Side-chain swaps in a nanobody against a Polyangiales peptidylprolyl isomerase

A lone tyrosine stood on a loop at the edge of the site, which spanned helices, strands and loops of the target, a peptidylprolyl isomerase from Polyangiales. The binder was a 122-residue nanobody. All structures and binding outcomes here were computed, and none was measured in a laboratory.

Target sequence: MADAKRQRHPDEPAKITAKHILVKYAGAKKAPESVTRTREEGCLRAQEARSKLEQGASFADVVSEYSEEPGAKSREGSVGTIQRSDVVPQFADAAFELKPGEVSHVVETDYGFHVIMRTE

Starting nanobody: QVQLQESGGGLVQAGGSLRLSCAASGNISSRYSYGWYRQAPGKEREFVAGIFWNDSTYYADSVKGRFTISRDNAKNTVYLQMNSLKPEDTAVYYCAVGNFGSLDGLGGDEYWGQGTQVTVSS

The two are predicted to dock like this:
Amino acid sequence: MADAKRQRHPDEPAKITAKHILVKYAGAKKAPESVTRTREEGCLRAQEARSKLEQGASFADVVSEYSEEPGAKSREGSVGTIQRSDVVPQFADAAFELKPGEVSHVVETDYGFHVIMRTE
Amino acid sequence: QVQLQESGGGLVQAGGSLRLSCAASGNISSRYSYGWYRQAPGKEREFVAGIFWNDSTYYADSVKGRFTISRDNAKNTVYLQMNSLKPEDTAVYYCAVGNFGSLDGLGGDEYWGQGTQVTVSS
């Protein structure tokens, strides 16, 4: 499942550019009523999304199919350029350890499960 | 720490137009996104339109093609241009602002206005 909180590295960049896919489950924060999958099913669905990325699917296509963050499709999953303080700690810990081009493991926040890619 | 003031609501005939404004004051981050929501009597609050920090926009299907969200970063103000209004658009309209998680997703700051009434008569 989601990784435990990590200690910040001394060489961590002040800002990164990233995109992500957010898979929700019933009971996740702000999950729409149409999302009825369980937490366990949400984790598996996020793992499926990550596997498609590893197999070469375009990030935009996986966002279109899997992401339940409002407006994600029009942003192709982009969260833009962020500082650690712009996002929840679990997202920040995973995102800021990535090298450009890397895709995170499945990361859980109160909002659901994330697959994060650092682009810059 | 952020205060939002909506304005521009009122009574309008079906087919008419209104422009809502939402002025934000206080500690406004350049990373904030804005959203408009509405709540009709007896219904849950629903998303209407959003404009993200990168100026991309997103609309509910029920308003797409009729409503346009825009913003003026120099004035920390977001606008909702509402055209071809229908009685079904009658609601209290709320402005919201925050880290893009205010539209769902990543968390952080979230602030709401008091709302402005829009009434569309047939």

Numbering ran sequentially along each chain, without an antibody scheme, making that tyrosine target Y111. Every swap was in the binder, and each step was compared with the parent, the best design up to then.

Step 1. S102A removed a hydroxyl from a CDR3 serine that had no steady contact with the target. The binder with S102A matched the parent in predicted binding. The alanine only grazed target K30, so little seemed gained or lost, and the swap was not kept.

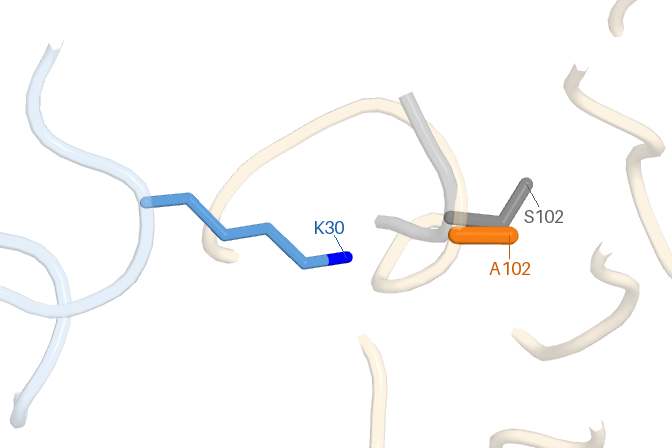
S102A near target K30, with the old side chain gray, the new one orange and target residues blue. Only one of the repeated predictions is pictured each time, with dashes for its possible hydrogen bonds; the text goes by what most predictions agree on, which may be fewer bonds.

Step 2. N99R, F100G, L103F and D104E changed CDR3 together. N99 had hydrogen-bonded to the backbone of target D86, F100 had rested on target V79 and V87, and L103 had no steady partner. D104 had formed a salt bridge with target K24 and touched K30 and P70. The variant was predicted to bind more strongly, and it became the parent. E104 kept those contacts and added packing and a backbone hydrogen bond to target Y111, while the other three made only light contact. Glutamate's longer reach may have helped, but no swap was isolated.

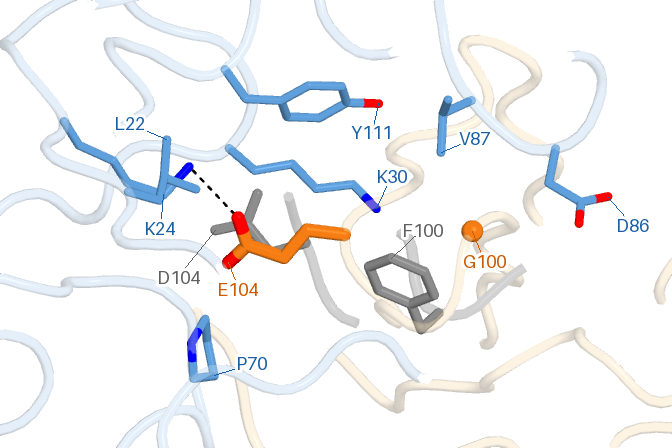
D104E and F100G with target L22, K24, K30, P70, D86, V87 and Y111.

Step 3. D109E lengthened a CDR3 acid that had no lasting target contact. The takeaway was that predicted binding deteriorated, so the parent stayed. The variant could not be placed reliably, and the contacts offered no explanation.

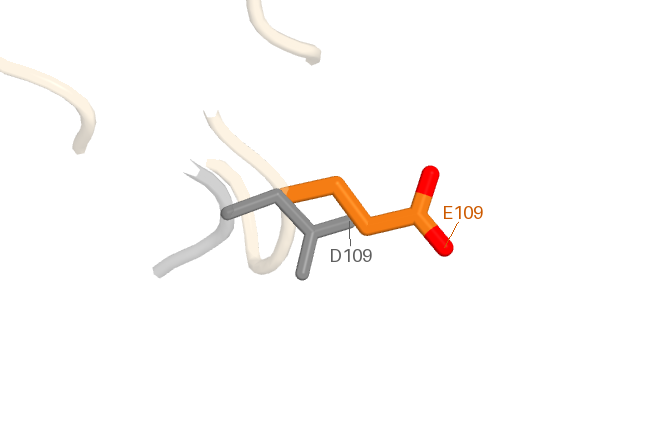
D109E, with no target residue near enough to draw.

Step 4. Y58F in CDR2 came with S102T, G105R and G107P in CDR3. Y58 had lain against target P70 and G71, and S102 by now hydrogen-bonded to target E69. G105 had made a backbone hydrogen bond to target Y111, and G107 had brushed target D86 through V88. In the model, the set left the binder far worse at binding, and it was dropped. No dependable pose emerged. Proline may have distorted the loop, though any of the four could have contributed.

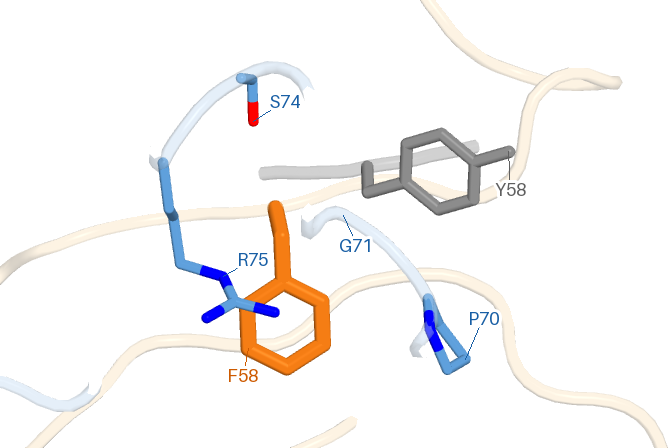
Y58F beside target P70, G71, S74 and R75.

Step 5. G100L put a branched side chain on a CDR3 glycine that had skimmed target V79, I82, D86 and V87. Predicted affinity was reduced, and glycine stayed. The pose was uncertain. Despite the hydrophobic neighbours, this version of the loop may have needed glycine's small size or flexibility.

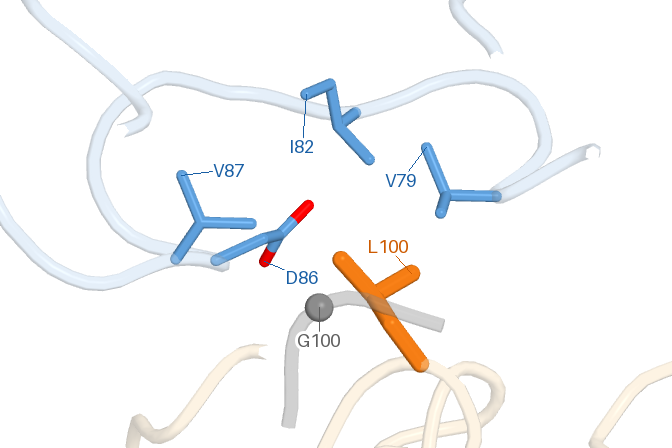
G100L among target V79, I82, D86 and V87.

Step 6. G108Y added an aromatic ring in CDR3, where glycine had lightly touched target V88. The binder with G108Y was predicted to underperform the parent by a wide margin and was discarded. With no trustworthy pose, crowding or a strained backbone could only be suspected.

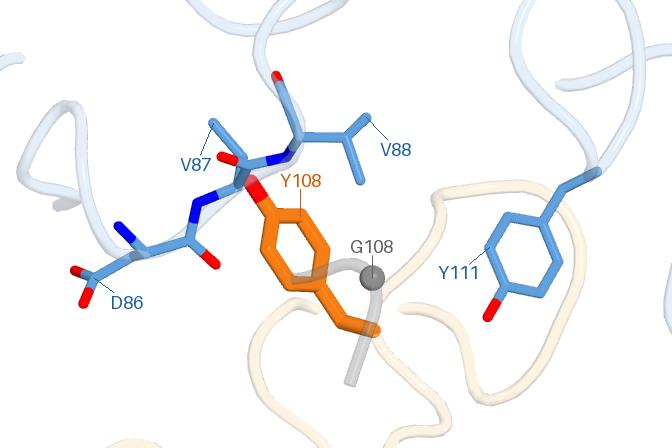
G108Y laid onto the parent's pose, with target D86, V87, V88 and Y111.

Step 7. S102D replaced the serine that had hydrogen-bonded to target E69. The variant was expected to bind less strongly and was not kept. Its placement was unresolved, but trading a hydrogen-bond donor for an acid beside a glutamate plausibly caused repulsion.

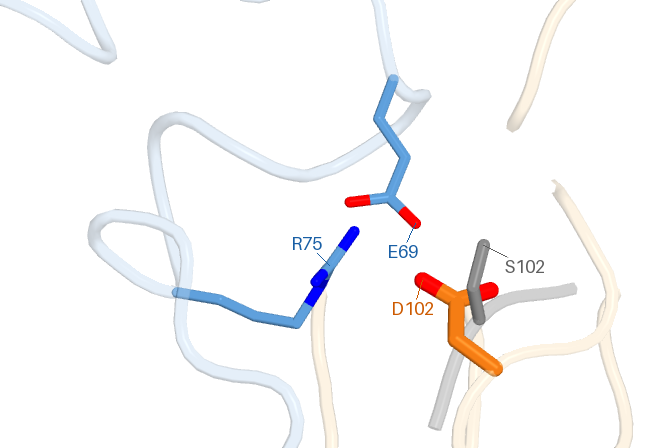
S102D near target E69 and R75.

Step 8. G101Q enlarged a CDR3 glycine that had been in faint contact with target R75, S78 and V79. Computed binding deteriorated, and the parent stood. The glutamine only grazed target K30, while binder F103 moved against target V79. That change of neighbours suggested the loop had rearranged to accommodate the side chain.

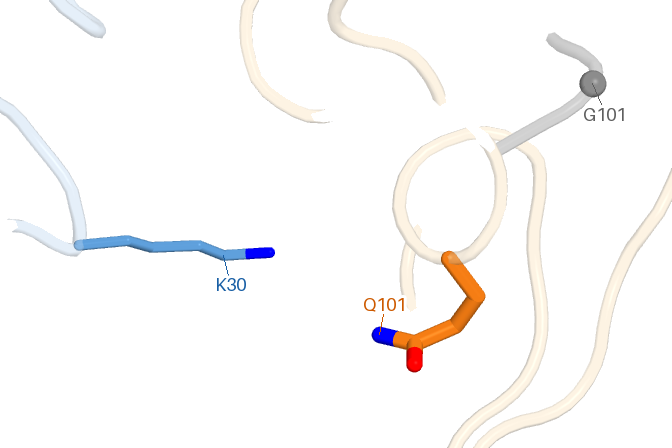
G101Q near target K30, with the old binder laid onto the new pose.

Step 9. R31G in CDR1 and S56E in CDR2 joined G101T and L106Y in CDR3. R31 had touched target Q83 and formed a salt bridge with D86, though close to the like-charged K15. S56 had no steady partner, and G101 only light contacts. L106 had rested on target F91 and shared a backbone hydrogen bond with V88. The modelled binder appeared worse at binding, and the set was dropped. No reliable pose was found. The lost salt bridge and the bulkier residue at 106 were both plausible causes.

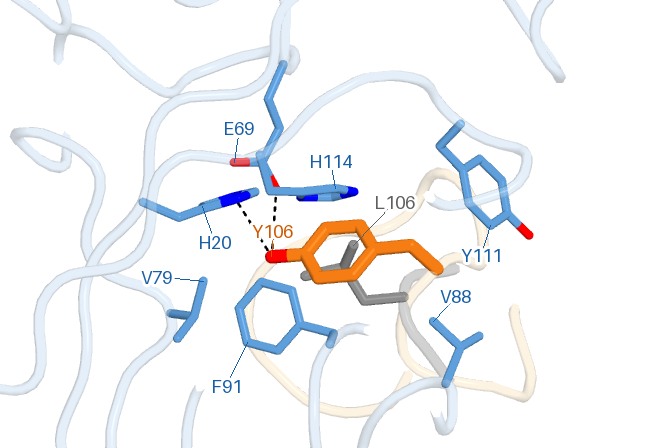
L106Y with target H20, V88, F91, Y111 and H114.

Step 10. G100Y placed a ring on the glycine lying near target V79, I82, D86 and V87. Predicted affinity fell, so glycine remained. The tyrosine hydrogen-bonded to target E69 and leaned on V79, yet these contacts did not pay. As with leucine, bulk may have disturbed the loop's fit.

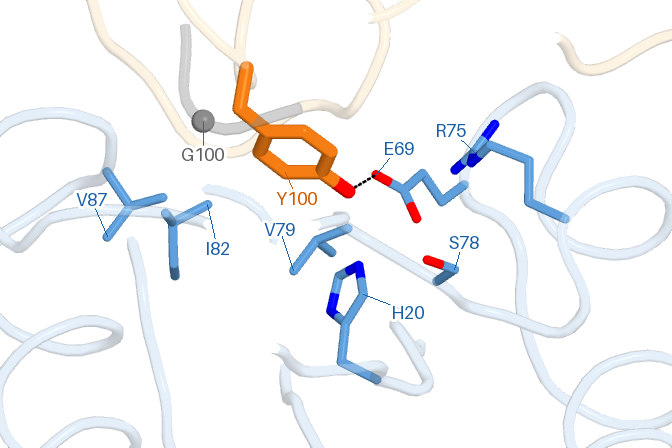
G100Y with target H20, E69, R75, V79 and V87.

Step 11. G105Y replaced the CDR3 glycine whose backbone had hydrogen-bonded to target Y111. The binder with G105Y was predicted to outbind the parent and took its place. The backbone bond survived, and the gains appeared next door: binder F103 met target R75 and made a backbone hydrogen bond to E69, while binder E104 reached target L22. The tyrosine may have steadied the loop in a better shape.

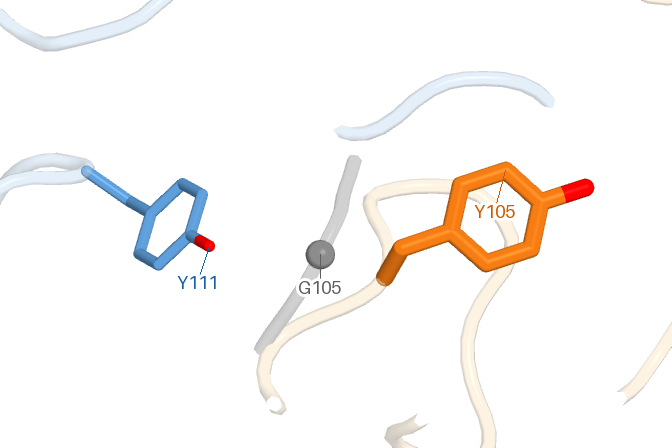
G105Y beside target Y111.

Step 12. F52Y, Y58Q and Y59F in CDR2 were combined with F103H. F52 had covered target R75 and V79, and Y59 had made a backbone hydrogen bond to target S74. Y58 and F103 had both lain against target R75, with F103 also bonded to E69. The variant was predicted to bind far less strongly and was set aside. It gave no credible pose. Aromatic rings pack well against arginine, so making three of them more polar or non-aromatic may have been costly.

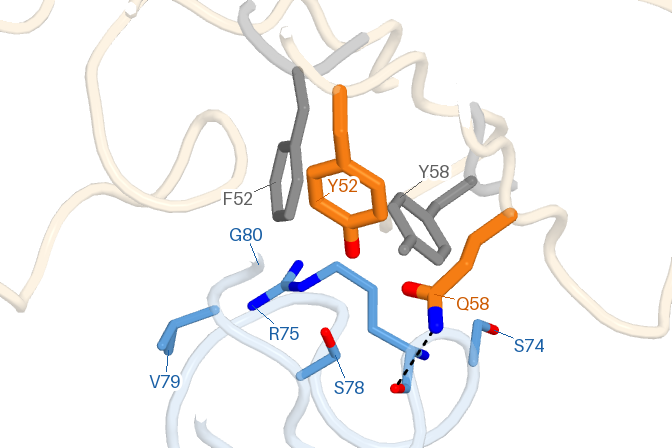
F52Y and Y58Q with target S74, R75, S78, V79 and G80.

Step 13. N54D added a negative charge at a CDR2 position without steady target contact. The takeaway was improved predicted binding, and the variant became the parent. D54 still had no regular partner, although binder S102 now also pressed against target E69. The contacts did not explain how the swap helped.

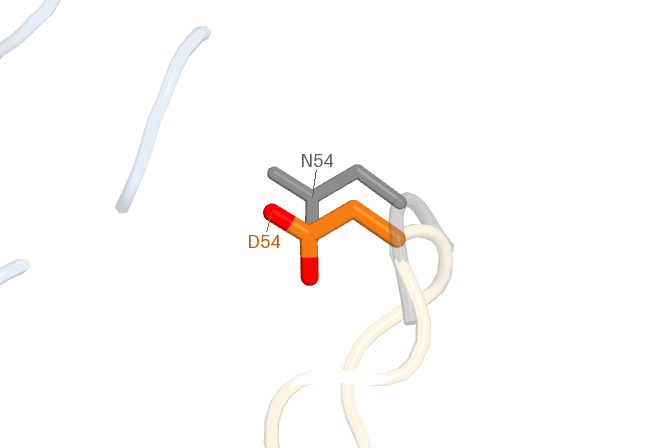
N54D, with no target residue within drawing range.

Step 14. D55G, S56K and Y59V in CDR2 accompanied S102A. D55 and S56 had no lasting contacts, Y59 had brushed target S74, and S102 had touched and hydrogen-bonded to target E69. In the model, the binder appeared better at binding, and all four swaps were carried forward. The CDR2 positions gained no contacts, and A102 stayed against target E69 without the hydrogen bond. Binder E104 added a backbone hydrogen bond to target E69, and binder L106 reached target H20. CDR3 may have seated more closely, but S102A alone had been neutral in an earlier parent, so the credit stayed shared.

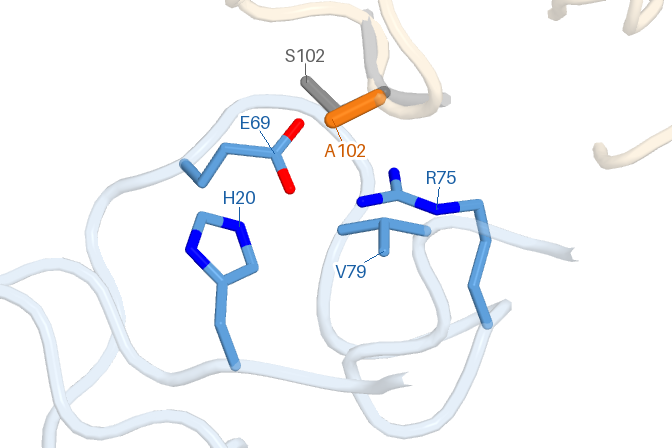
S102A with target H20, E69, R75 and V79.

Step 15. Y58T, R99S, G100A and E110R were made together. Y58 had rested on target R75 and R99 on target D86. G100 had shared a backbone hydrogen bond with target D86, and E110 in CDR3 had formed a salt bridge with target K30. Predicted affinity was greatly reduced, and the parent stayed. The complex could not be modelled with confidence. Reversing the charge opposite the lysine was one likely cost among several.

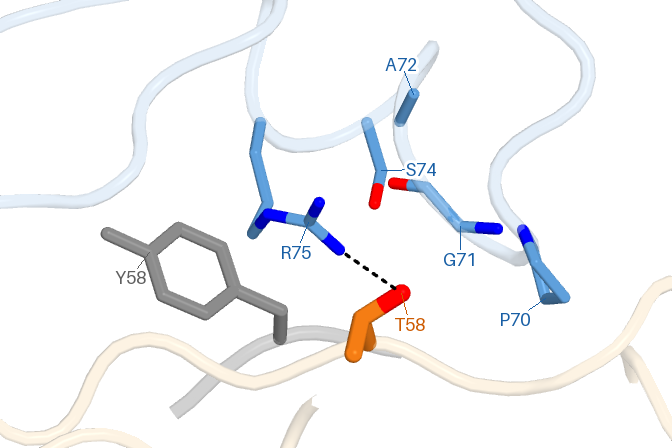
Y58T near target P70, G71, S74 and R75.

Step 16. A102K put a long, positive side chain where alanine had nestled against target E69. The binder with A102K fell far short of the parent in prediction and was dropped. The lysine hardly met the glutamate. Binder R31, F52 and W53 gained contacts, but hydrogen bonds from binder E44, G100 and F103 to target E33, D86 and E69, respectively, were lost. Size apparently mattered more here than complementary charge.

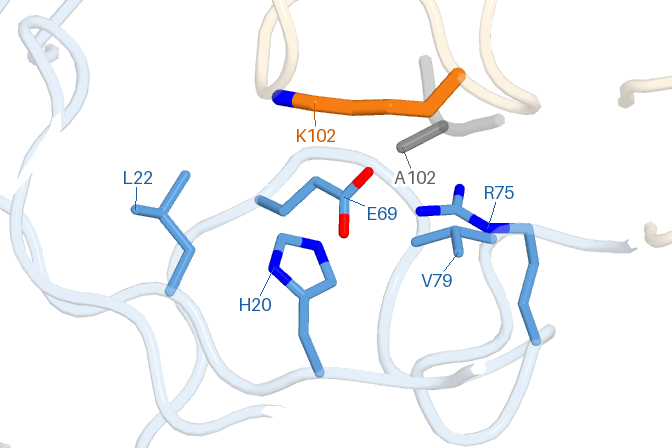
A102K with target H20, L22, E69, R75 and V79.

Step 17. G100K, Y105V, L106I and G107K rewrote much of CDR3. The backbones of G100 and G107 had bonded to target D86, and that of Y105 to target Y111. L106 had sat among target H20, V87, F91 and Y111 while bonding to the V88 backbone. The variant was expected to bind much less strongly and was not kept. The pose shifted: V105 took over much of leucine's role, I106 made only glancing contacts, and K100 approached the like-charged target K30. K107 kept its backbone bond and added packing, but binder E44 lost its hydrogen bonds to target S34. The loop seemed to have slipped by one residue.

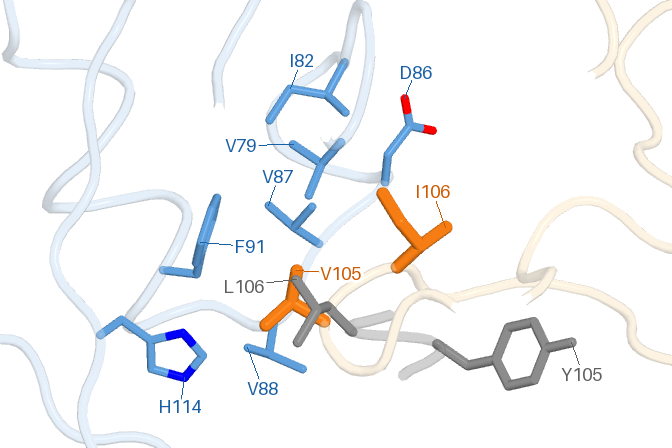
L106I and Y105V with target V79, I82, D86, V87, V88, F91 and H114.

The best design came from step 14, with a confidently modelled interface and far better predicted binding than the start. It carried N54D, D55G, S56K, Y59V, N99R, F100G, S102A, L103F, D104E and G105Y.

Final nanobody: QVQLQESGGGLVQAGGSLRLSCAASGNISSRYSYGWYRQAPGKEREFVAGIFWDGKTYVADSVKGRFTISRDNAKNTVYLQMNSLKPEDTAVYYCAVGRGGAFEYLGGDEYWGQGTQVTVSS

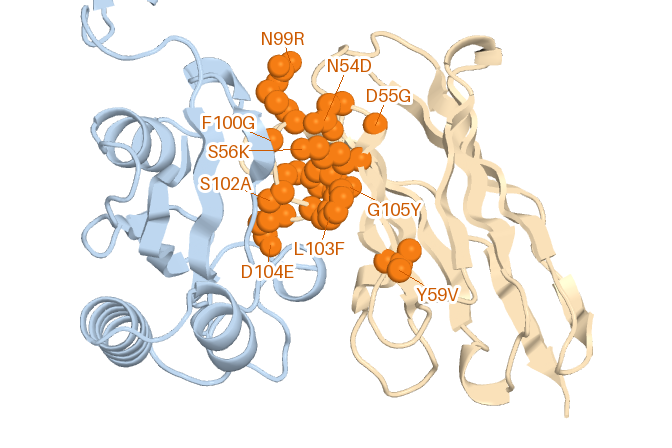
The final complex, with the target pale blue, the binder pale orange and side chains differing from the start as orange spheres.

The predictions favored an interface led by CDR3, although several preferences rested only on grouped swaps. Binder L106 supplied a hydrophobic side chain for target H20, V87, F91 and Y111. Acids at binder 104 and 110 paired with target K24 and K30, and binder R31 with target D86. Aromatics at binder 52, 58 and 103 lay against target R75, and binder W53 covered target G80 and T81. The framework contributed too, with E44 at target P32 to S34, F47 at target P70 and G71, and D61 at target K73.

Backbone hydrogen bonds to target E69, D86, V88 and Y111 appeared to hold CDR3 in place. The predictions favored glycine at binder 100, 101 and 108, alanine or serine at 102, tyrosine over glycine at 105, and aspartate at 54 and 109. They argued against bulk at those three glycines, an acid or a long side chain at 102, and positive charge facing target K30.